# Mutating a nanobody against an RNA-binding S4 domain protein

The target is an RNA-binding S4 domain-containing protein from Thalassotalea.

Target sequence: MTIEIEVSSQPIELYKLLKIANLVSGGGEAKIVITEGYVYLNGEPEFQKRKKIFHQDIVQFNGEEIQLICFQAPSSPQKKKKLIGEHSTSKPSNSMQIKGGRKKISL

Starting nanobody, numbered sequentially along the chain: DVQLVESGGGLVQAGGSLGLSCAASGTIASLNSMGWYRQAPGKQREMVATSYSVGSTEYADSAKGRFTISRDNAKNTVYLQMNSLKPEDTAVYYCNYREFRPVRPGGDYWGQGTQVTVSS

Predicted starting complex, target first:
Amino acid sequence: MTIEIEVSSQPIELYKLLKIANLVSGGGEAKIVITEGYVYLNGEPEFQKRKKIFHQDIVQFNGEEIQLICFQAPSSPQKKKKLIGEHSTSKPSNSMQIKGGRKKISL
Amino acid sequence: DVQLVESGGGLVQAGGSLGLSCAASGTIASLNSMGWYRQAPGKQREMVATSYSVGSTEYADSAKGRFTISRDNAKNTVYLQMNSLKPEDTAVYYCNYREFRPVRPGGDYWGQGTQVTVSS
């Protein structure tokens, strides 16, 4: 089951996403599990704790699958394909949203 | 499948020292953490010190310079040496073992806790 986590800005760093999702007890643990290759980004092991995570990226760890959801344009270039033409559009939304039937982590 | 046996604790005067130990038995994962959390009455449980199987350690700010965590991997045992104890260190101390797995969920195991009381 994929849990959607909605944030107000992108990208966010991988270790912060693990903390927001409550998959680790803190940043030190996040660093260890990432550098040991236990965290997957879009199906591949990711080793850099500060890896930038964008809208719709999927992270897998600890038997959980989470998808980042962000409706704001990225603050930095996305290296993957599919840059949506809305990059010049900035939405002034800072709210975290709760989607019906899905979990959203409030900070 | 992992059992934790804690020992140590007790009553000590301010400025004194106390040692805690926690032995894990059962099937021990290669990537794990072992450490100590504490909870004082009316407060949330907080991390004190954590030792990772890869060799790194982590300390809460309140513990730095006074507490030392050490690990015997052959015995799967973690030790917490607490020096220069203060009344605010009074709490129930819990051993924690967390295991990690690449695909499946790991585990999170807790000891029953041991009381540490520091009198002024």
């Amino acid at each position: 089951m994929t849990i959607e986590i909605e944030v107000s800005s992108q990208p966010i760093e991988l270790y912060k996403l693990l903390k927001i999702a409550n998959l680790v007890s803190g940043g030190g643990e996040a660093k260890i599990v990432i550098t040991e290759g236990y965290v997957y980004l879009n199906g591949e092991p990711e080793f850099q704790k500060r890896k930038k995570i964008f809208h719709q990226d999927i992270v897998q760890f600890n038997g959980e699958e989470i998808q980042l959801i962000c409706f704001q344009a990225p603050s930095s270039p996305q290296k993957k394909k599919k840059l949506i033409g809305e990059h010049s559009t900035s939405k002034p939304s800072n709210s975290m949203q709760i989607k019906g039937g899905r979990k959203k982590i409030s900070l | 499948d992992v059992q934790l046996v804690e020992s140590g604790g007790g009553l000590v005067q301010a400025g004194g020292s106390l040692g805690l130990s926690c032995a894990a038995s059962g099937t021990i994962a290669s990537l794990n953490s072992m450490g100590w959390y504490r909870q004082a009455p009316g407060k949330q449980r907080e991390m004190v010190a954590t030792s990772y199987s890869v060799g790194s350690t982590e300390y809460a700010d309140s513990a730095k310079g006074r507490f030392t965590i050490s690990r015997d991997n052959a015995k799967n045992t973690v030790y917490l040496q607490m020096n220069s104890l203060k009344p605010e260190d009074t709490a129930v101390y819990y051993c924690n073992y967390r295991e990690f797995r690449p695909v499946r969920p790991g585990g999170d195991y807790w000891g029953q806790g041991t009381q540490v009381t520091v009198s002024s």

All structures and binding effects described here come from a prediction model, not from experiments.

## V54->Y

V54->Y, in CDR2, is predicted to diminish binding sharply. The valine rests against I32 and E36 on a target helix, and with tyrosine the model cannot place the nanobody reliably. The aromatic ring is probably too large for this spot. The starting design remains the running best.

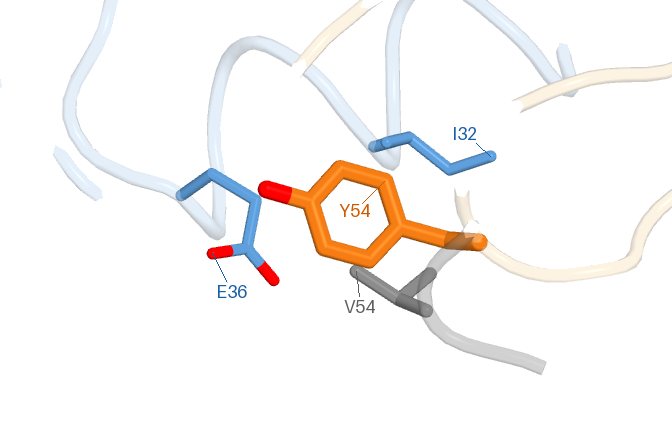
V54->Y beside target I32 and E36, with the old side chain in gray, the new one in orange and target residues in blue. Dashes in these pictures mark polar contacts in a single prediction; the discussion ignores those that don't recur across predictions.

## L31->Y, Y52->F and S56->E

With L31->Y in CDR1 and Y52->F and S56->E in CDR2, predicted affinity is much lower. Originally, L31 lies against target E36 and Y38, Y52 hydrogen-bonds to the backbone of target E29, and S56 grazes target I32. Added bulk at 31 or the missing hydroxyl at 52 could be responsible, but no dependable pose emerges to settle it.

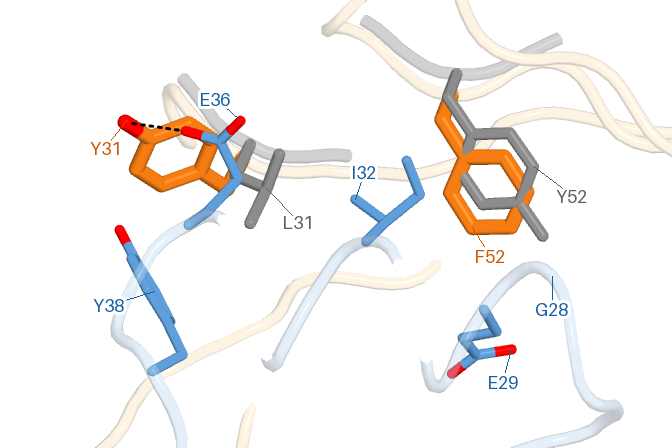
Y52->F and L31->Y with target G28, E29, I32, E36 and Y38.

## S56->E

On its own, S56->E is computed to be favorable. Where serine only brushes target I32, the longer glutamate lies against it and forms a salt bridge with target K31. This variant becomes the running best, and it suggests that the previous setback came from position 31, 52 or both.

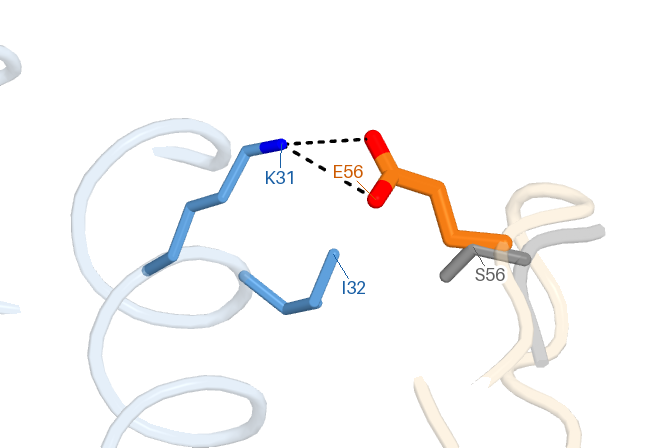
S56->E next to target K31 and I32.

## S30->A, V54->N and R98->H

The variant carrying S30->A, V54->N and R98->H is far less likely to bind, by the model, and its pose is uncertain. S30 in CDR1 hardly meets target Y38, so the other mutations are the stronger suspects. Asparagine puts a polar amide where valine meets target I32, and histidine is poorly suited to replace the salt bridge from R98 in CDR3 to target E29.

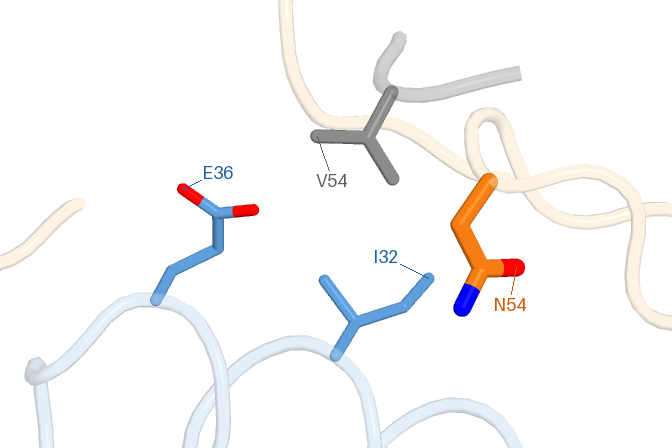
V54->N near target I32 and E36.

## V54->A, V103->T and R104->A

Together, V54->A, V103->T and R104->A are predicted to boost binding. A54 keeps the contact with target E36 but gives up I32, while T103, like the valine, only skims target G63.

The larger change is in how CDR3 meets the target's N62–G63 loop. R104 barely reaches it, whereas A104 makes a backbone-to-backbone hydrogen bond with G63, and binder R101 and P102 gain similar bonds with N62. In exchange, binder P105 loosens against G63 and G106 loses its bond to N62. The backbone pairing plausibly explains the gain, though no single mutation can be credited here. All three join the running best.

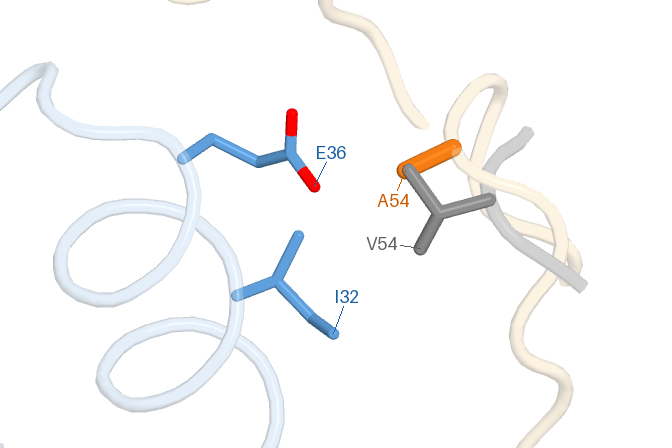
V54->A with target I32 and E36.

## T103->Q, A104->Q and P105->L

Predicted binding is strongly reduced by T103->Q, A104->Q and P105->L in CDR3. Q104 retains the backbone bond to target G63, and Q103 and L105 make only glancing contacts. Binder G106 regains its bond to target N62, while R98 fits less closely against target E29. These shifts hardly explain so large a drop, although losing the proline may leave the loop floppier.

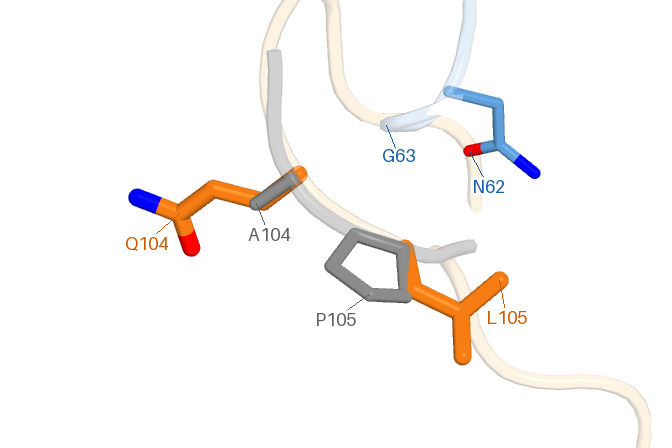
A104->Q and P105->L beside target N62 and G63.

## A104->V and P105->S

A104->V with P105->S is computed to be highly unfavorable. Position 104 loses its backbone bond to target G63, binder R101 loses one of its bonds to target N62, and S105 stays as peripheral as the proline. Again G106 bonds to N62 and R98 eases off target E29. Branched valine or flexible serine may disturb the loop's shape.

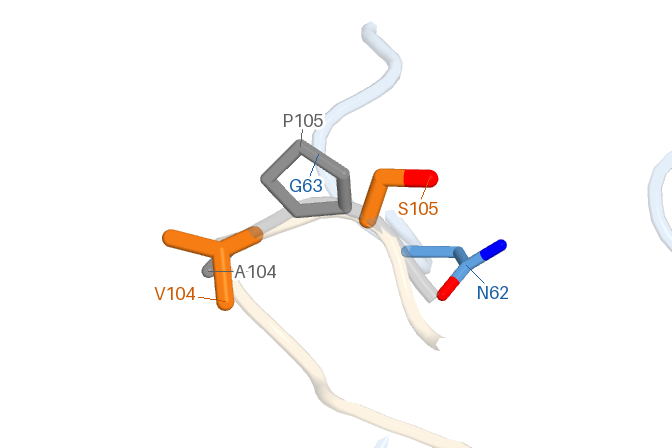
A104->V and P105->S near target N62 and G63.

## R101->L

Predicted affinity is far lower with R101->L. The arginine's backbone is hydrogen-bonded to target N62, whereas leucine merely brushes target Y38. The backbone bonds from binder P102 and A104 vanish too, and G106 returns to N62. Even where the backbone does the bonding, the side chain appears to influence how the whole loop sits.

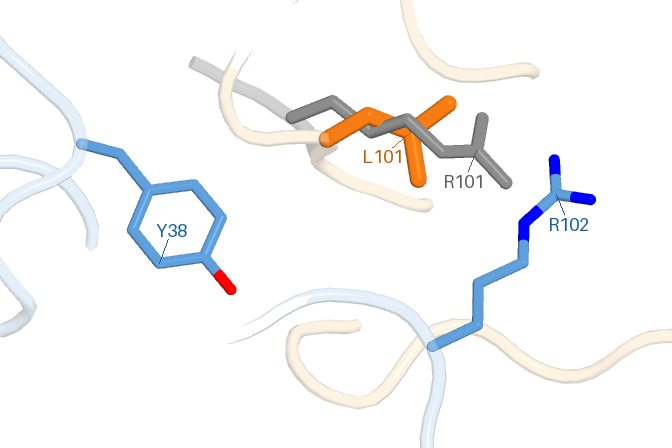
R101->L with target Y38 and R102, the old binder laid onto the new pose.

## E99->P and R101->N

Combining E99->P and R101->N is predicted to diminish binding greatly, leaving no trustworthy pose. Binder E99 has little contact with target N62, but proline restricts the backbone just before the stretch that pairs with it. Asparagine at 101 might also fail to support that pairing.

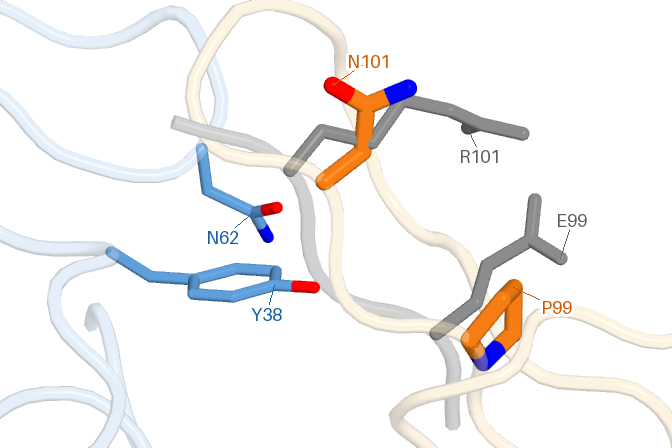
R101->N and E99->P near target Y38 and N62.

## F100->T, R101->Y and G106->L

After F100->T, R101->Y and G106->L, the nanobody is much less likely to bind, by the model, which finds no convincing placement. F100 normally nestles among target E29, V33 and F61, a largely nonpolar patch that threonine is probably too small to cover. The other two mutations alter residues facing target N62, so the blame cannot be assigned.

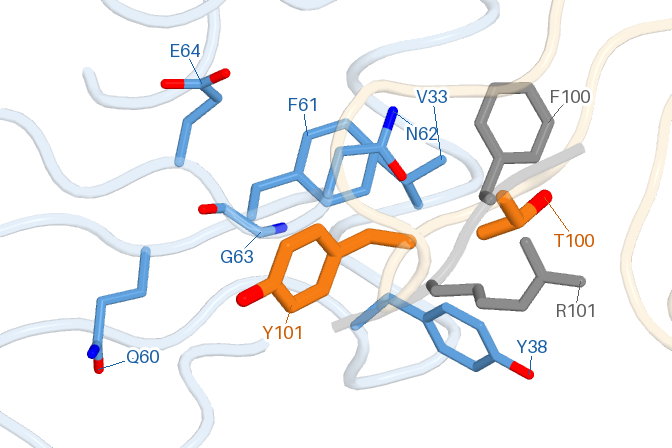
F100->T and R101->Y laid onto the earlier design's pose, with target V33, Y38 and Q60 through E64.

## Y52->I

Y52->I is computed to be very unfavorable. Isoleucine still lies against target E29 and I32, but it cannot make the tyrosine's hydrogen bond to the E29 backbone. Binder S33 picks up a bond to E29, yet A54 slips from target E36 and A104 from target G63. The tyrosine seems to position the nanobody in a way that hydrophobic contact alone cannot.

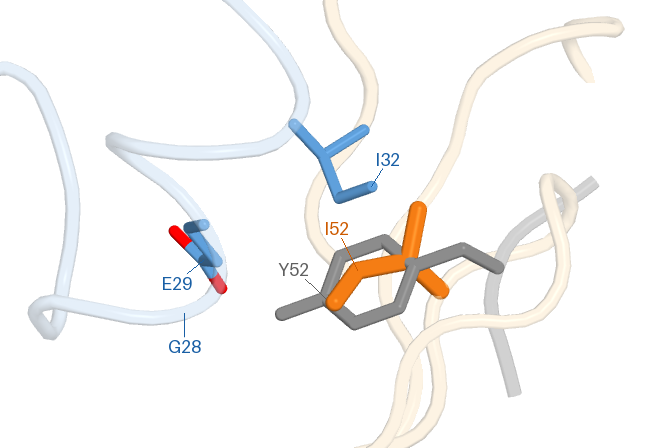
Y52->I with target G28, E29 and I32.

## A104->R

Restoring the original arginine with A104->R leaves predicted binding greatly reduced. The backbone bond to target G63 disappears, along with one bond from binder R101 to target N62, and G106 bonds to N62 again. This isolates alanine's contribution: its small side chain probably lets CDR3 settle close to the target loop.

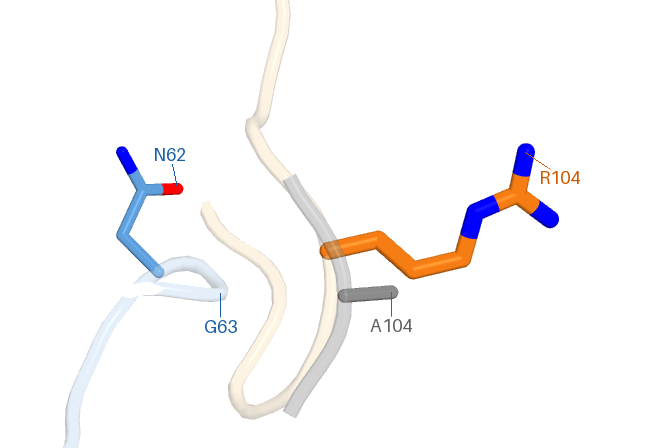
A104->R beside target N62 and G63.

## A54->T and R101->H

With A54->T and R101->H, predicted binding is improved. Threonine meets target E36 as alanine does, and histidine preserves both backbone hydrogen bonds to target N62. The contacts therefore do not explain the gain or show which mutation supplies it. Both are carried forward in the new running best.

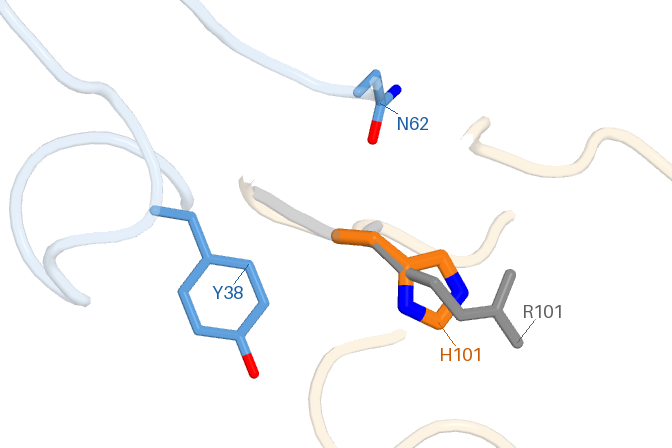
R101->H near target Y38 and N62.

## G106->L

G106->L, in CDR3, is predicted to diminish binding severely. Leucine presses against target N62, which glycine only grazes, but binder P102 loses its backbone pairing with that residue. The new contact appears to come at the expense of a more useful one.

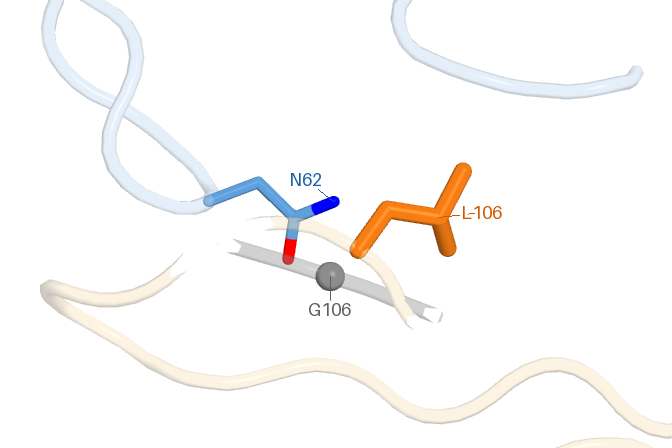
G106->L beside target N62.

## G106->S

Predicted affinity is also much lower with G106->S. Serine hydrogen-bonds to target N62 through both backbone and side chain, while the backbone-to-backbone bonds from binder H101, P102 and A104 all disappear. Since small polar and large nonpolar replacements both fare badly, the loop may need glycine's flexibility or its lack of a side chain.

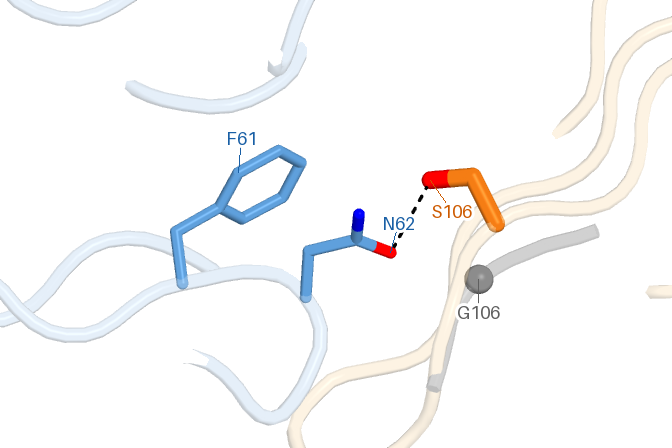
G106->S with target F61 and N62.

## S30->L and G106->S

Pairing S30->L with G106->S is computed to be strongly unfavorable. L30 trades serine's faint touch on target Y38 for no lasting contact. S106 again bonds to target N62, and binder H101 loses one of its bonds there. G106->S alone could account for the result.

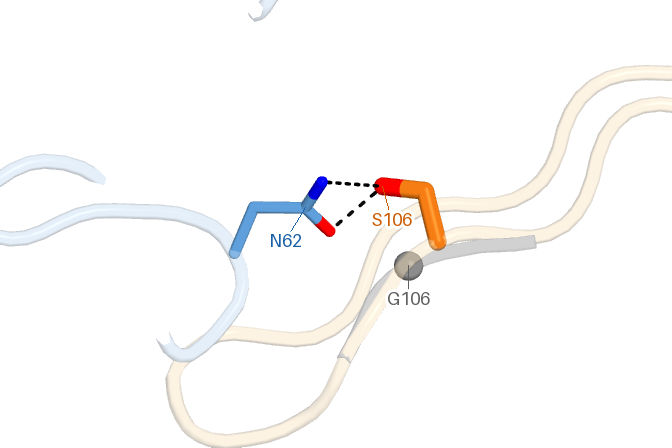
G106->S next to target N62.

## R98->H

With R98->H alone, predicted binding is reduced, though less drastically. Arginine lies along target E29 and forms a salt bridge with it, while the shorter, mostly neutral histidine only grazes target N62. Binder Y52 also shifts its hydrogen bond from the backbone of E29 to the side chain. Both reach and positive charge seem useful at 98.

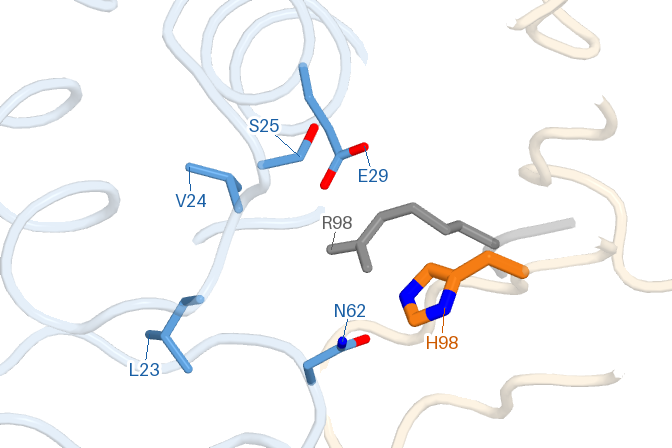
R98->H with target L23, V24, S25, E29 and N62.

## Y52->I, E56->R and H101->R

Y52->I, E56->R and H101->R make the nanobody far less likely to bind, by the model, and its placement becomes unreliable. Y52->I is already costly alone, whereas R101 appears in earlier running bests. Replacing E56, which rests on target I32, with arginine may add repulsion from nearby target K31.

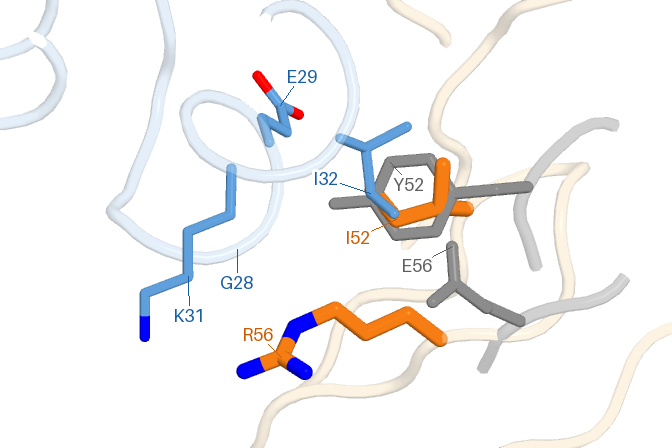
Y52->I and E56->R near target G28, E29, K31 and I32.

## E56->M, R98->Q and G106->S

Predicted affinity drops steeply with E56->M, R98->Q and G106->S. Methionine keeps the contact with target I32 and adds G28, and binder L31 and T54 also close in on I32. However, neutral Q98 forfeits the salt bridge to target E29. S106 bonds to target N62, H101 loses both its bonds there, and F100 leaves target F61. The extra nonpolar contact apparently cannot offset these losses.

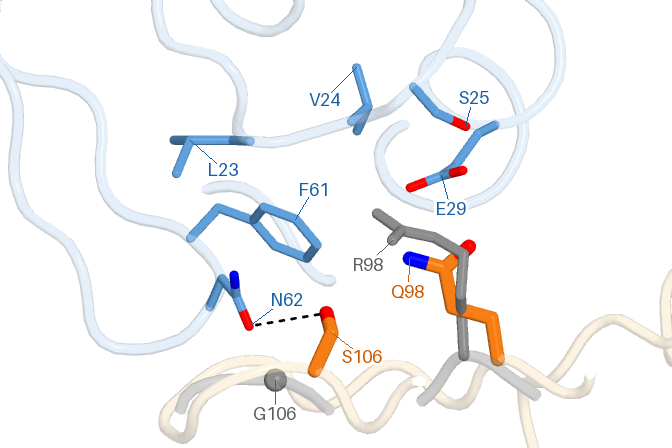
R98->Q and G106->S with target L23, V24, S25, E29, F61 and N62.

## The final design

The overall best is the variant that introduces A54->T and R101->H. Relative to the start it carries V54->T, S56->E, R101->H, V103->T and R104->A. Its predicted affinity is much higher, and the model is confident in its interface.

Final sequence: DVQLVESGGGLVQAGGSLGLSCAASGTIASLNSMGWYRQAPGKQREMVATSYSTGETEYADSAKGRFTISRDNAKNTVYLQMNSLKPEDTAVYYCNYREFHPTAPGGDYWGQGTQVTVSS

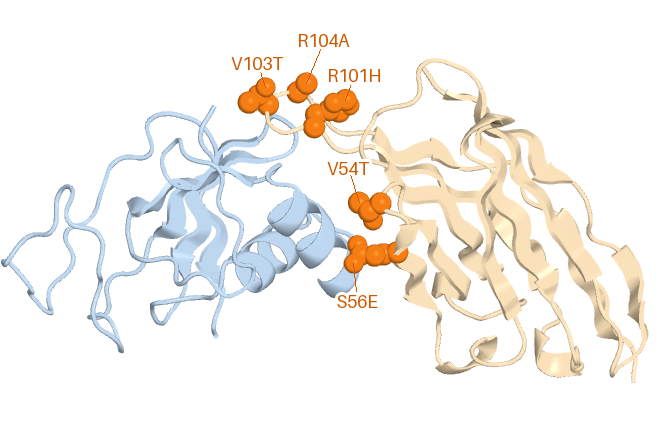
The final complex, with the target in pale blue, the binder in pale orange and side chains that differ from the start as orange spheres.

## What this target wants from a binder

Along the target helix, the predictions favor tyrosine at binder position 52 and arginine at 98, which grip target E29 through a hydrogen bond and a salt bridge. Position 54 does best with a compact residue such as threonine or alanine against target E36. Glutamate suits 56, where it lies on target I32, although its salt bridge to target K31 does not persist in the final model. Binder L31, F100 and P102 cover the nonpolar surface around target V33, Y38 and F61, but none is tested alone.

At target N62 and G63, the predictions favor backbone pairing with binder positions 101, 102 and 104. It holds with histidine or arginine at 101, alanine at 104 and glycine at 106, and both variants that replace P105 fare poorly.

The changes to avoid, by the model, are a bulky ring at 54, loss of the tyrosine at 52 or the positive charge at 98, leucine at 101, larger residues at 104, and side chains at 106. A new contact with target N62 is a poor trade when it displaces the backbone pairing.